# Designing a minibinder against DsbA

A phenylalanine lying between the active-site cysteines marks this binding site on DsbA, the bacterial oxidoreductase that forms disulfide bonds in other proteins.

Target sequence: MTVVEFSDFQCPFCGRFYKNVEPRLLDEYVKTGKVRFVYRDFAFLGDESTWAAEAAECADEQGKFWEYHNYLFERQNGENQGAFSKVNLKSFAKAVGLEGSKFDQCFDGGKYTAEVEKDLADARALGVNATPTSFINGVKVTGAVPYESFKVSIEEALANAAKE

Starting binder, 67 residues: MRPVRVSDLTEEGKEYARQLAREWGFPDILDNPRLFNMFVVMVSADPKMLAMMIREGLIKESWIRSQ

All structures and effects on binding described here are a prediction model's estimates, presumably sensible but never measured.

That phenylalanine is the target's F13, and the starting binder surrounds it with F26 and I29 from helix 2 and M38, F39 and M42 from helix 3. Each step changes the running best and is compared with it. Residues belong to the binder unless identified as the target's.

## Helix 2 and the surroundings of target F13

Step 1, P27A, ranks far higher and becomes the running best. Neither proline nor alanine keeps a steady hold on the target from this helix 2 position, but the binder settles differently. W24, in helix 1, gives up its backbone hydrogen bond to target R16 and lies against target A144, V145 and P146. R34 stops leaning on target L45, and M38 leaves target F13. Removing proline's backbone constraint may be what allows this seating.

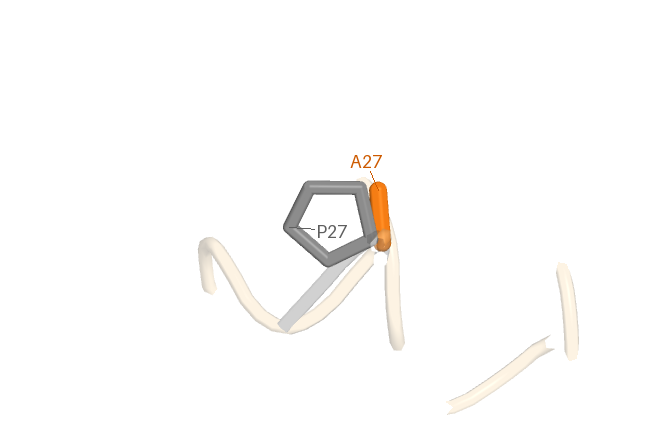
P27A, with the old binder laid onto the new pose, the old side chain gray and the new one orange; target residues, blue in close-ups, are too distant to appear. Each close-up shows one of several predicted models, with close polar atoms joined by dashes; the text counts only contacts that most of the models share.

Step 2, F26H, ranks about the same, so the running best keeps phenylalanine. Histidine stays against target F13 and R16, and adds hydrogen bonds to the target's R16 and A144 backbone. These may only repay the cost of burying a more polar ring.

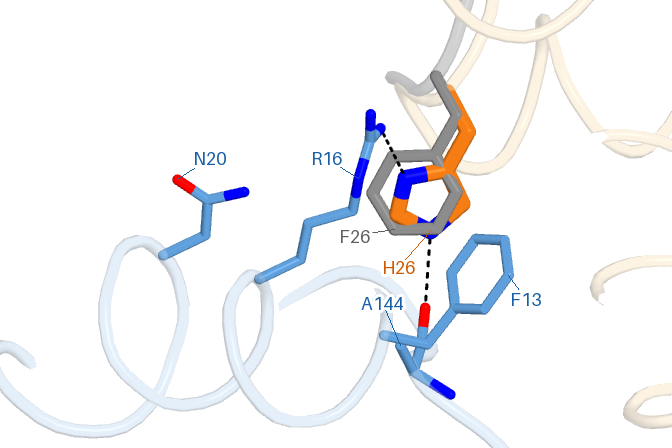
F26H beside target F13, R16, N20 and A144.

Step 3, I29V + F39Y, brings a large predicted loss and is dropped. Both original side chains rest on target F13, whereas the variant cannot be placed reliably. A shorter side chain could leave a gap, or a hydroxyl could intrude on a nonpolar patch.

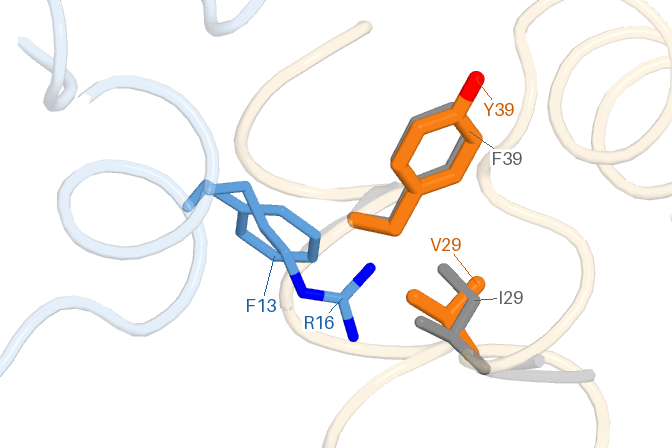
I29V + F39Y laid onto the earlier pose, with target F13 and R16.

Step 4, F26Y + N37D, ranks higher, and both changes carry forward. Tyrosine keeps a ring against target F13 and R16, and hydrogen bonds to the backbone of target A144, a residue that phenylalanine simply touches. Position 37, in helix 3, has no lasting target contact before or after. The new bond is a plausible contributor, but an indirect effect of aspartate cannot be excluded.

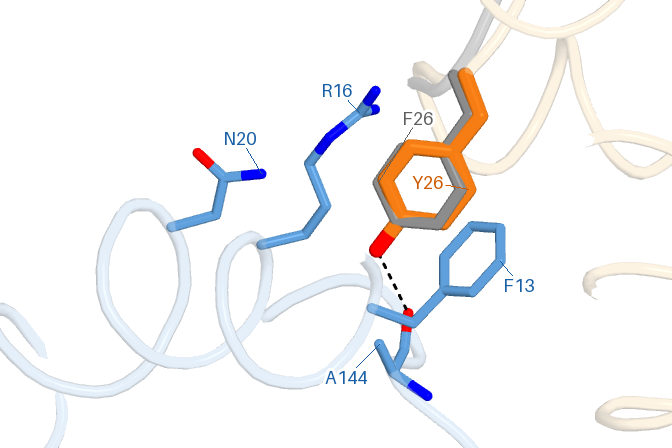
F26Y among target F13, R16, N20 and A144.

Step 5, Y26Q + I29W, is predicted to impair binding severely and is discarded. No dependable arrangement emerges. Glutamine removes the ring lying against target F13 and R16, while tryptophan adds bulk where isoleucine meets target F13; either could spoil the fit.

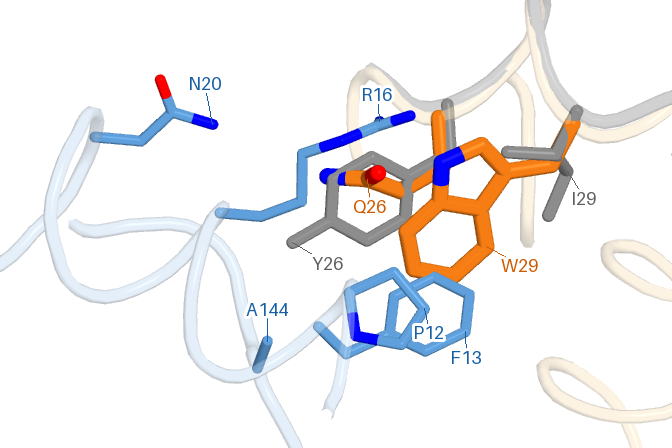
Y26Q + I29W laid onto the earlier pose, near target P12, F13, R16 and A144.

Step 6, L35F + A45L, ranks far lower and is not kept. In helix 3, L35 sits against target P12, and A45 just grazes target N129, A130 and T142. Both replacements are larger, which suggests crowding, but the variant's placement is too uncertain to show it.

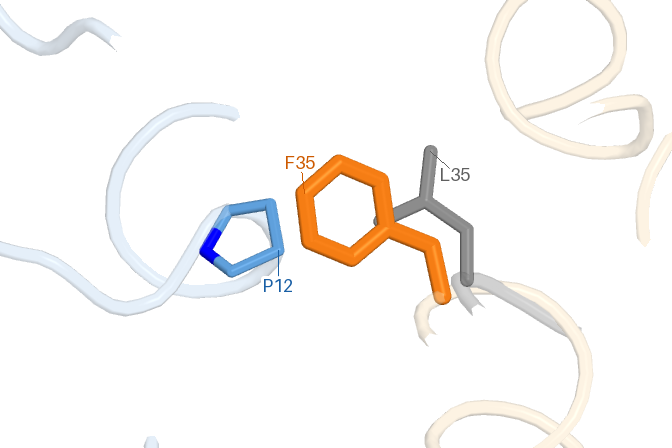
L35F next to target P12.

Step 7, Y26W + F39W, gives a large predicted loss and is set aside. The original rings both touch target F13, and Y26 also bonds to the target backbone. The variant has no convincing binding mode, perhaps because there is too little room for the indoles.

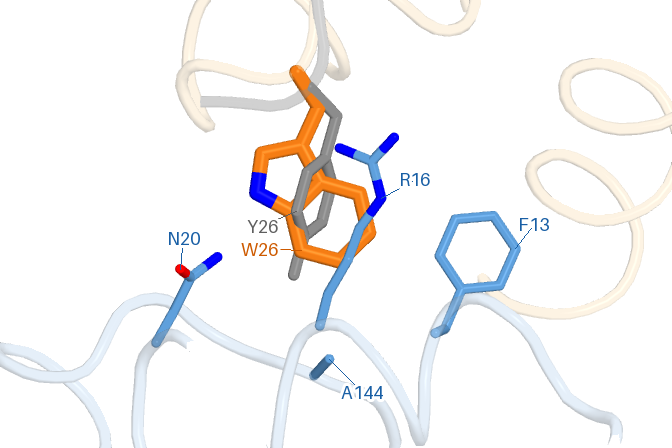
Y26W with target F13, R16, N20 and A144.

## Position 26 and the flanking helices 1 and 4

Step 8, Y26H + P47E, is predicted to improve binding and becomes the running best. Histidine preserves tyrosine's contacts and adds a hydrogen bond to target R16. In helix 4, E47 forms a salt bridge with target K140, where proline has no steady partner. W24 also reaches target G143, and A45 settles against target N129. Since histidine is level with phenylalanine in step 2, the salt bridge is an attractive explanation, although E47 is not tested alone.

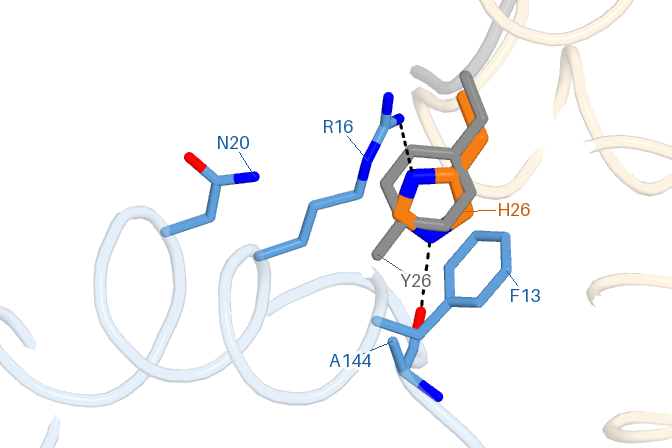
Y26H facing target F13, R16, N20 and A144.

Step 9, E23R, ranks lower, so glutamate stays. Either side chain only brushes target P146 from helix 1, and the contacts do not explain the cost of this charge reversal.

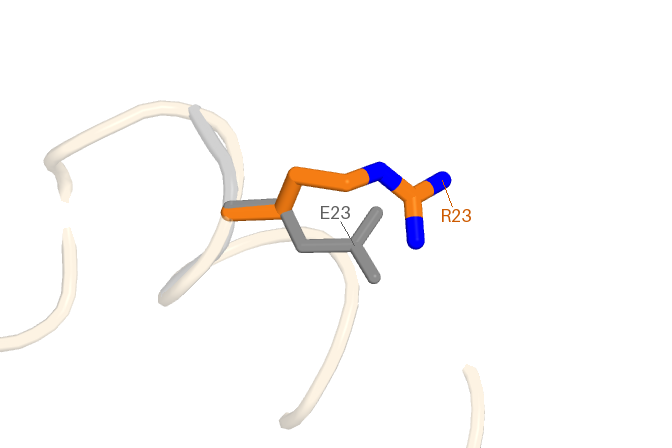
E23R, with no target residue near enough to be drawn.

Step 10, W24M + M42N, is a large predicted loss and goes no further. In the running best, W24 covers the target loop from G143 to P146, and M42 spans target F13 and G143. The variant finds no reliable seat, possibly because methionine lacks the indole's flat face or because asparagine is too short and polar.

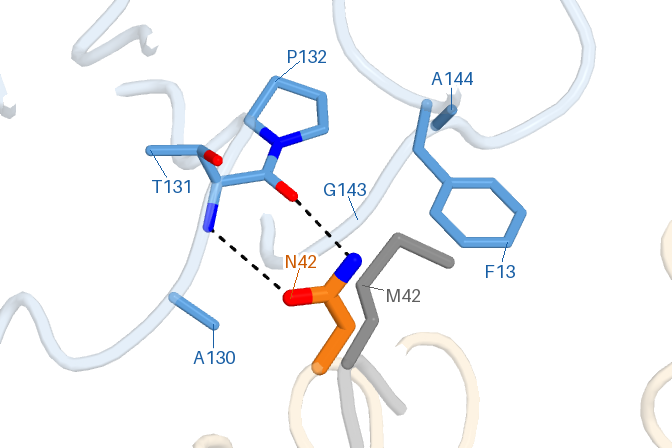
M42N amid target F13, A130, P132 and G143.

Step 11, W24L + M42L, also ranks far lower and is dropped. The contacts with the target's loop and F13 give way to an uncertain placement. Both positions remain nonpolar, so hydrophobicity alone seems insufficient for at least one of them.

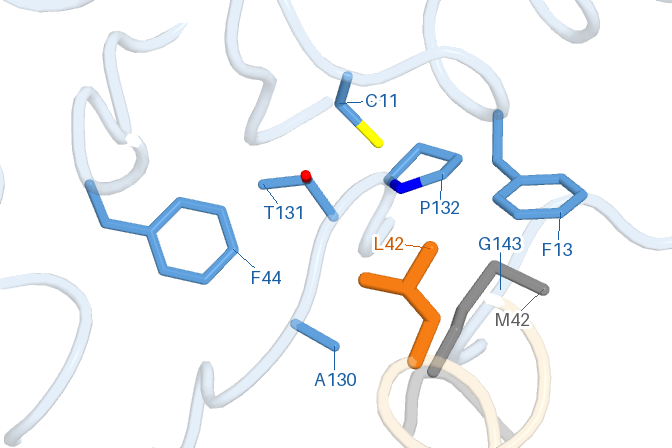
M42L laid onto the earlier pose, near target F13, F44, A130 and G143.

Step 12, H26W, is predicted to impair binding greatly, and histidine stays. Tryptophan touches target F13, R16 and A144 but makes none of histidine's hydrogen bonds. M38 gains contact with target F13 as I29 loses it, while W24 leaves target G143 and A45 leaves target N129. This single change suggests that an oversized ring here disturbs the fit of its neighbours.

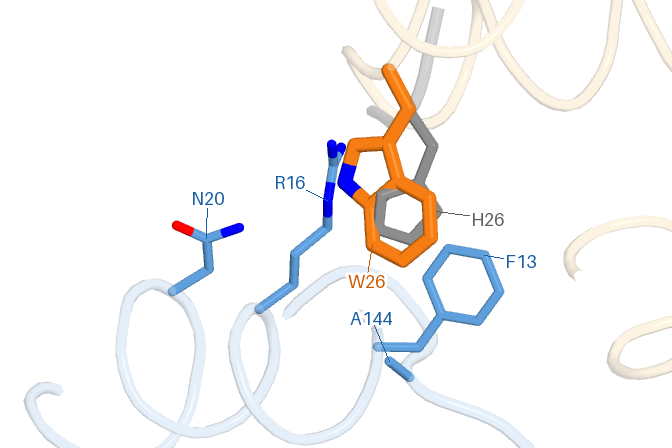
H26W beside target F13, R16, N20 and A144.

Step 13, W24Y + E47R, ranks far below the running best and is discarded. Tyrosine retains target V145 and P146 but no longer covers target G143 and A144. Arginine loses the salt bridge to target K140, whose charge it shares, and finds no stable substitute. Either loss could account for the result.

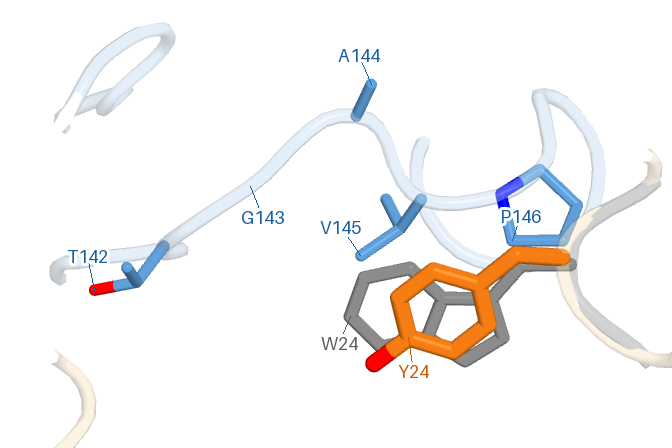
W24Y along the target stretch from T142 to P146.

## Helix 3 and its neighbours across the interface

Step 14, R34D + L35Y, produces a large predicted loss and is not adopted. R34 pairs with target E79, while aspartate has no steady contact and may be repelled by that acid. Tyrosine meets target P12 as leucine does. The broken salt bridge is the visible difference, though the added bulk may matter too.

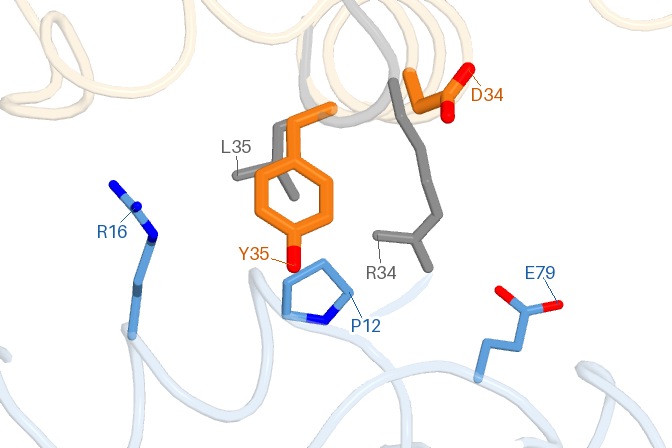
R34D + L35Y near target P12, R16 and E79.

Step 15, W24F + H26W, ranks far lower and is set aside. No trustworthy arrangement replaces the loop coverage of W24 and the hydrogen bonds of H26. H26W is already very costly alone, so this says little about phenylalanine at 24.

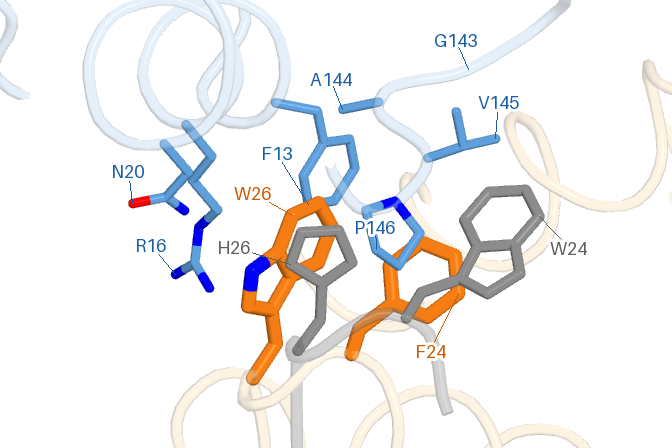
W24F + H26W with target F13, R16 and G143 to P146.

Step 16, L35W + F39I, is predicted to impair binding sharply and is dropped. It enlarges the side chain against target P12 and removes a ring from target F13. The complex is too uncertain to read, but a shape mismatch over these adjacent residues is plausible.

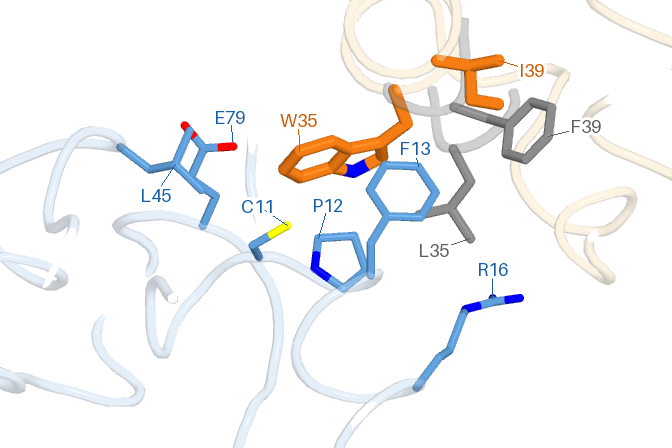
L35W + F39I around target P12, F13, L45 and E79.

Step 17, L35I + M42L, ranks far lower, leaving the running best unchanged. Both new side chains keep the old partners, with I35 adding target F13 and L42 adding target A130 and T131, while A45 loses target N129. The contacts do not readily explain so large a drop; touching more residues need not mean fitting better.

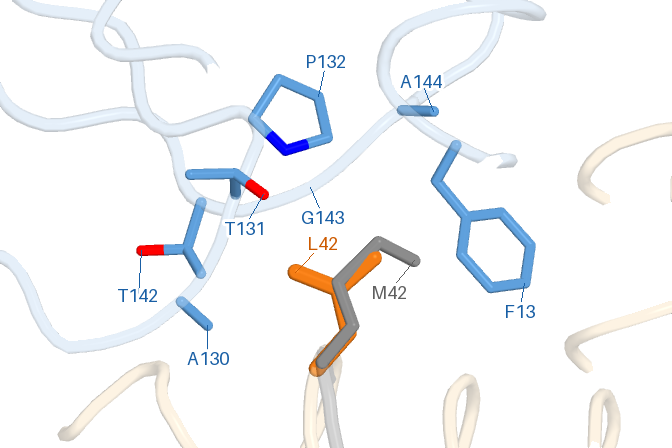
M42L among target F13, A130, T131 and G143.

Step 18, D46S + E47D, carries a large predicted loss and is not kept. Serine, in the loop before helix 4, still touches target T142. D47 keeps the negative charge but loses the salt bridge to target K140, and W24 slips off target G143. Aspartate may be too short to reach the lysine, although D46S could contribute as well.

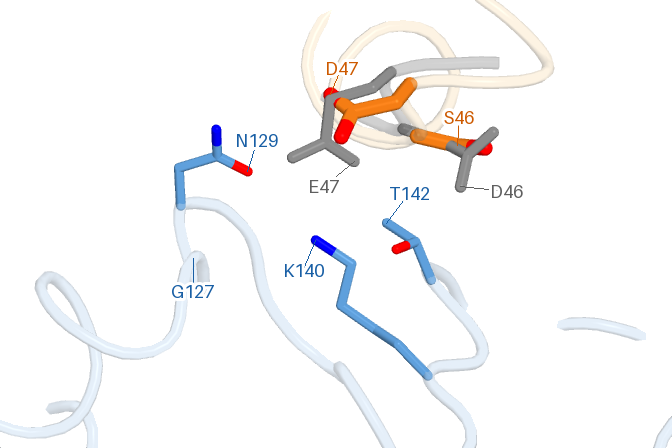
D46S + E47D near target G127, N129, K140 and T142.

Step 19, I29Y + F39L, ranks far lower and is discarded. Both original residues lie against target F13, and the variant has no well-defined placement. Exchanging their aromatic and aliphatic roles apparently fails to rebuild the same surface.

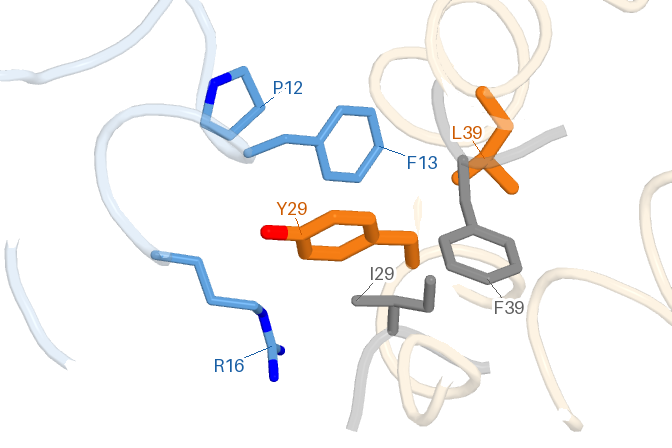
I29Y + F39L beside target P12, F13 and R16.

## The whole interface

The overall best is the design from step 8. It carries F26H + P27A + N37D + P47E, ranks far higher than the start and has a confidently predicted interface.

Final sequence: MRPVRVSDLTEEGKEYARQLAREWGHADILDNPRLFDMFVVMVSADEKMLAMMIREGLIKESWIRSQ

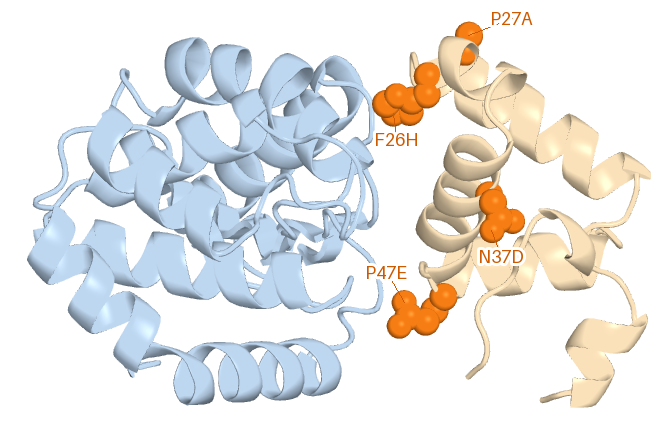
The final complex, with the target pale blue, the binder pale orange and side chains that differ from the start as orange spheres.

The predictions favor a closely fitted nonpolar surface, with I29, F39 and M42 around target F13, and L35 and M38 against target P12. They also favor the broad ring of W24 across the target loop from G143 to P146. Every replacement tried among these positions comes with a large predicted loss, but always in a paired change, so individual requirements remain inferences, and M38 is untested.

At position 26, the favored side chain is a single aromatic ring against target F13 and R16, with histidine and tyrosine also able to bond to the target's A144 backbone. At 27, alanine in place of proline gives the largest predicted gain without any steady contact of its own. Around the edge, the favored design pairs opposite charges: D28 with target R16, R34 with target E79 and E47 with target K140.

The predictions argue against proline at 27, tryptophan at 26 and arginine at 23. More tentatively, they argue against reversing the charges at 34 and 47, shortening E47, or reshaping the nonpolar surface over the target's P12 and F13, even with changes that look conservative.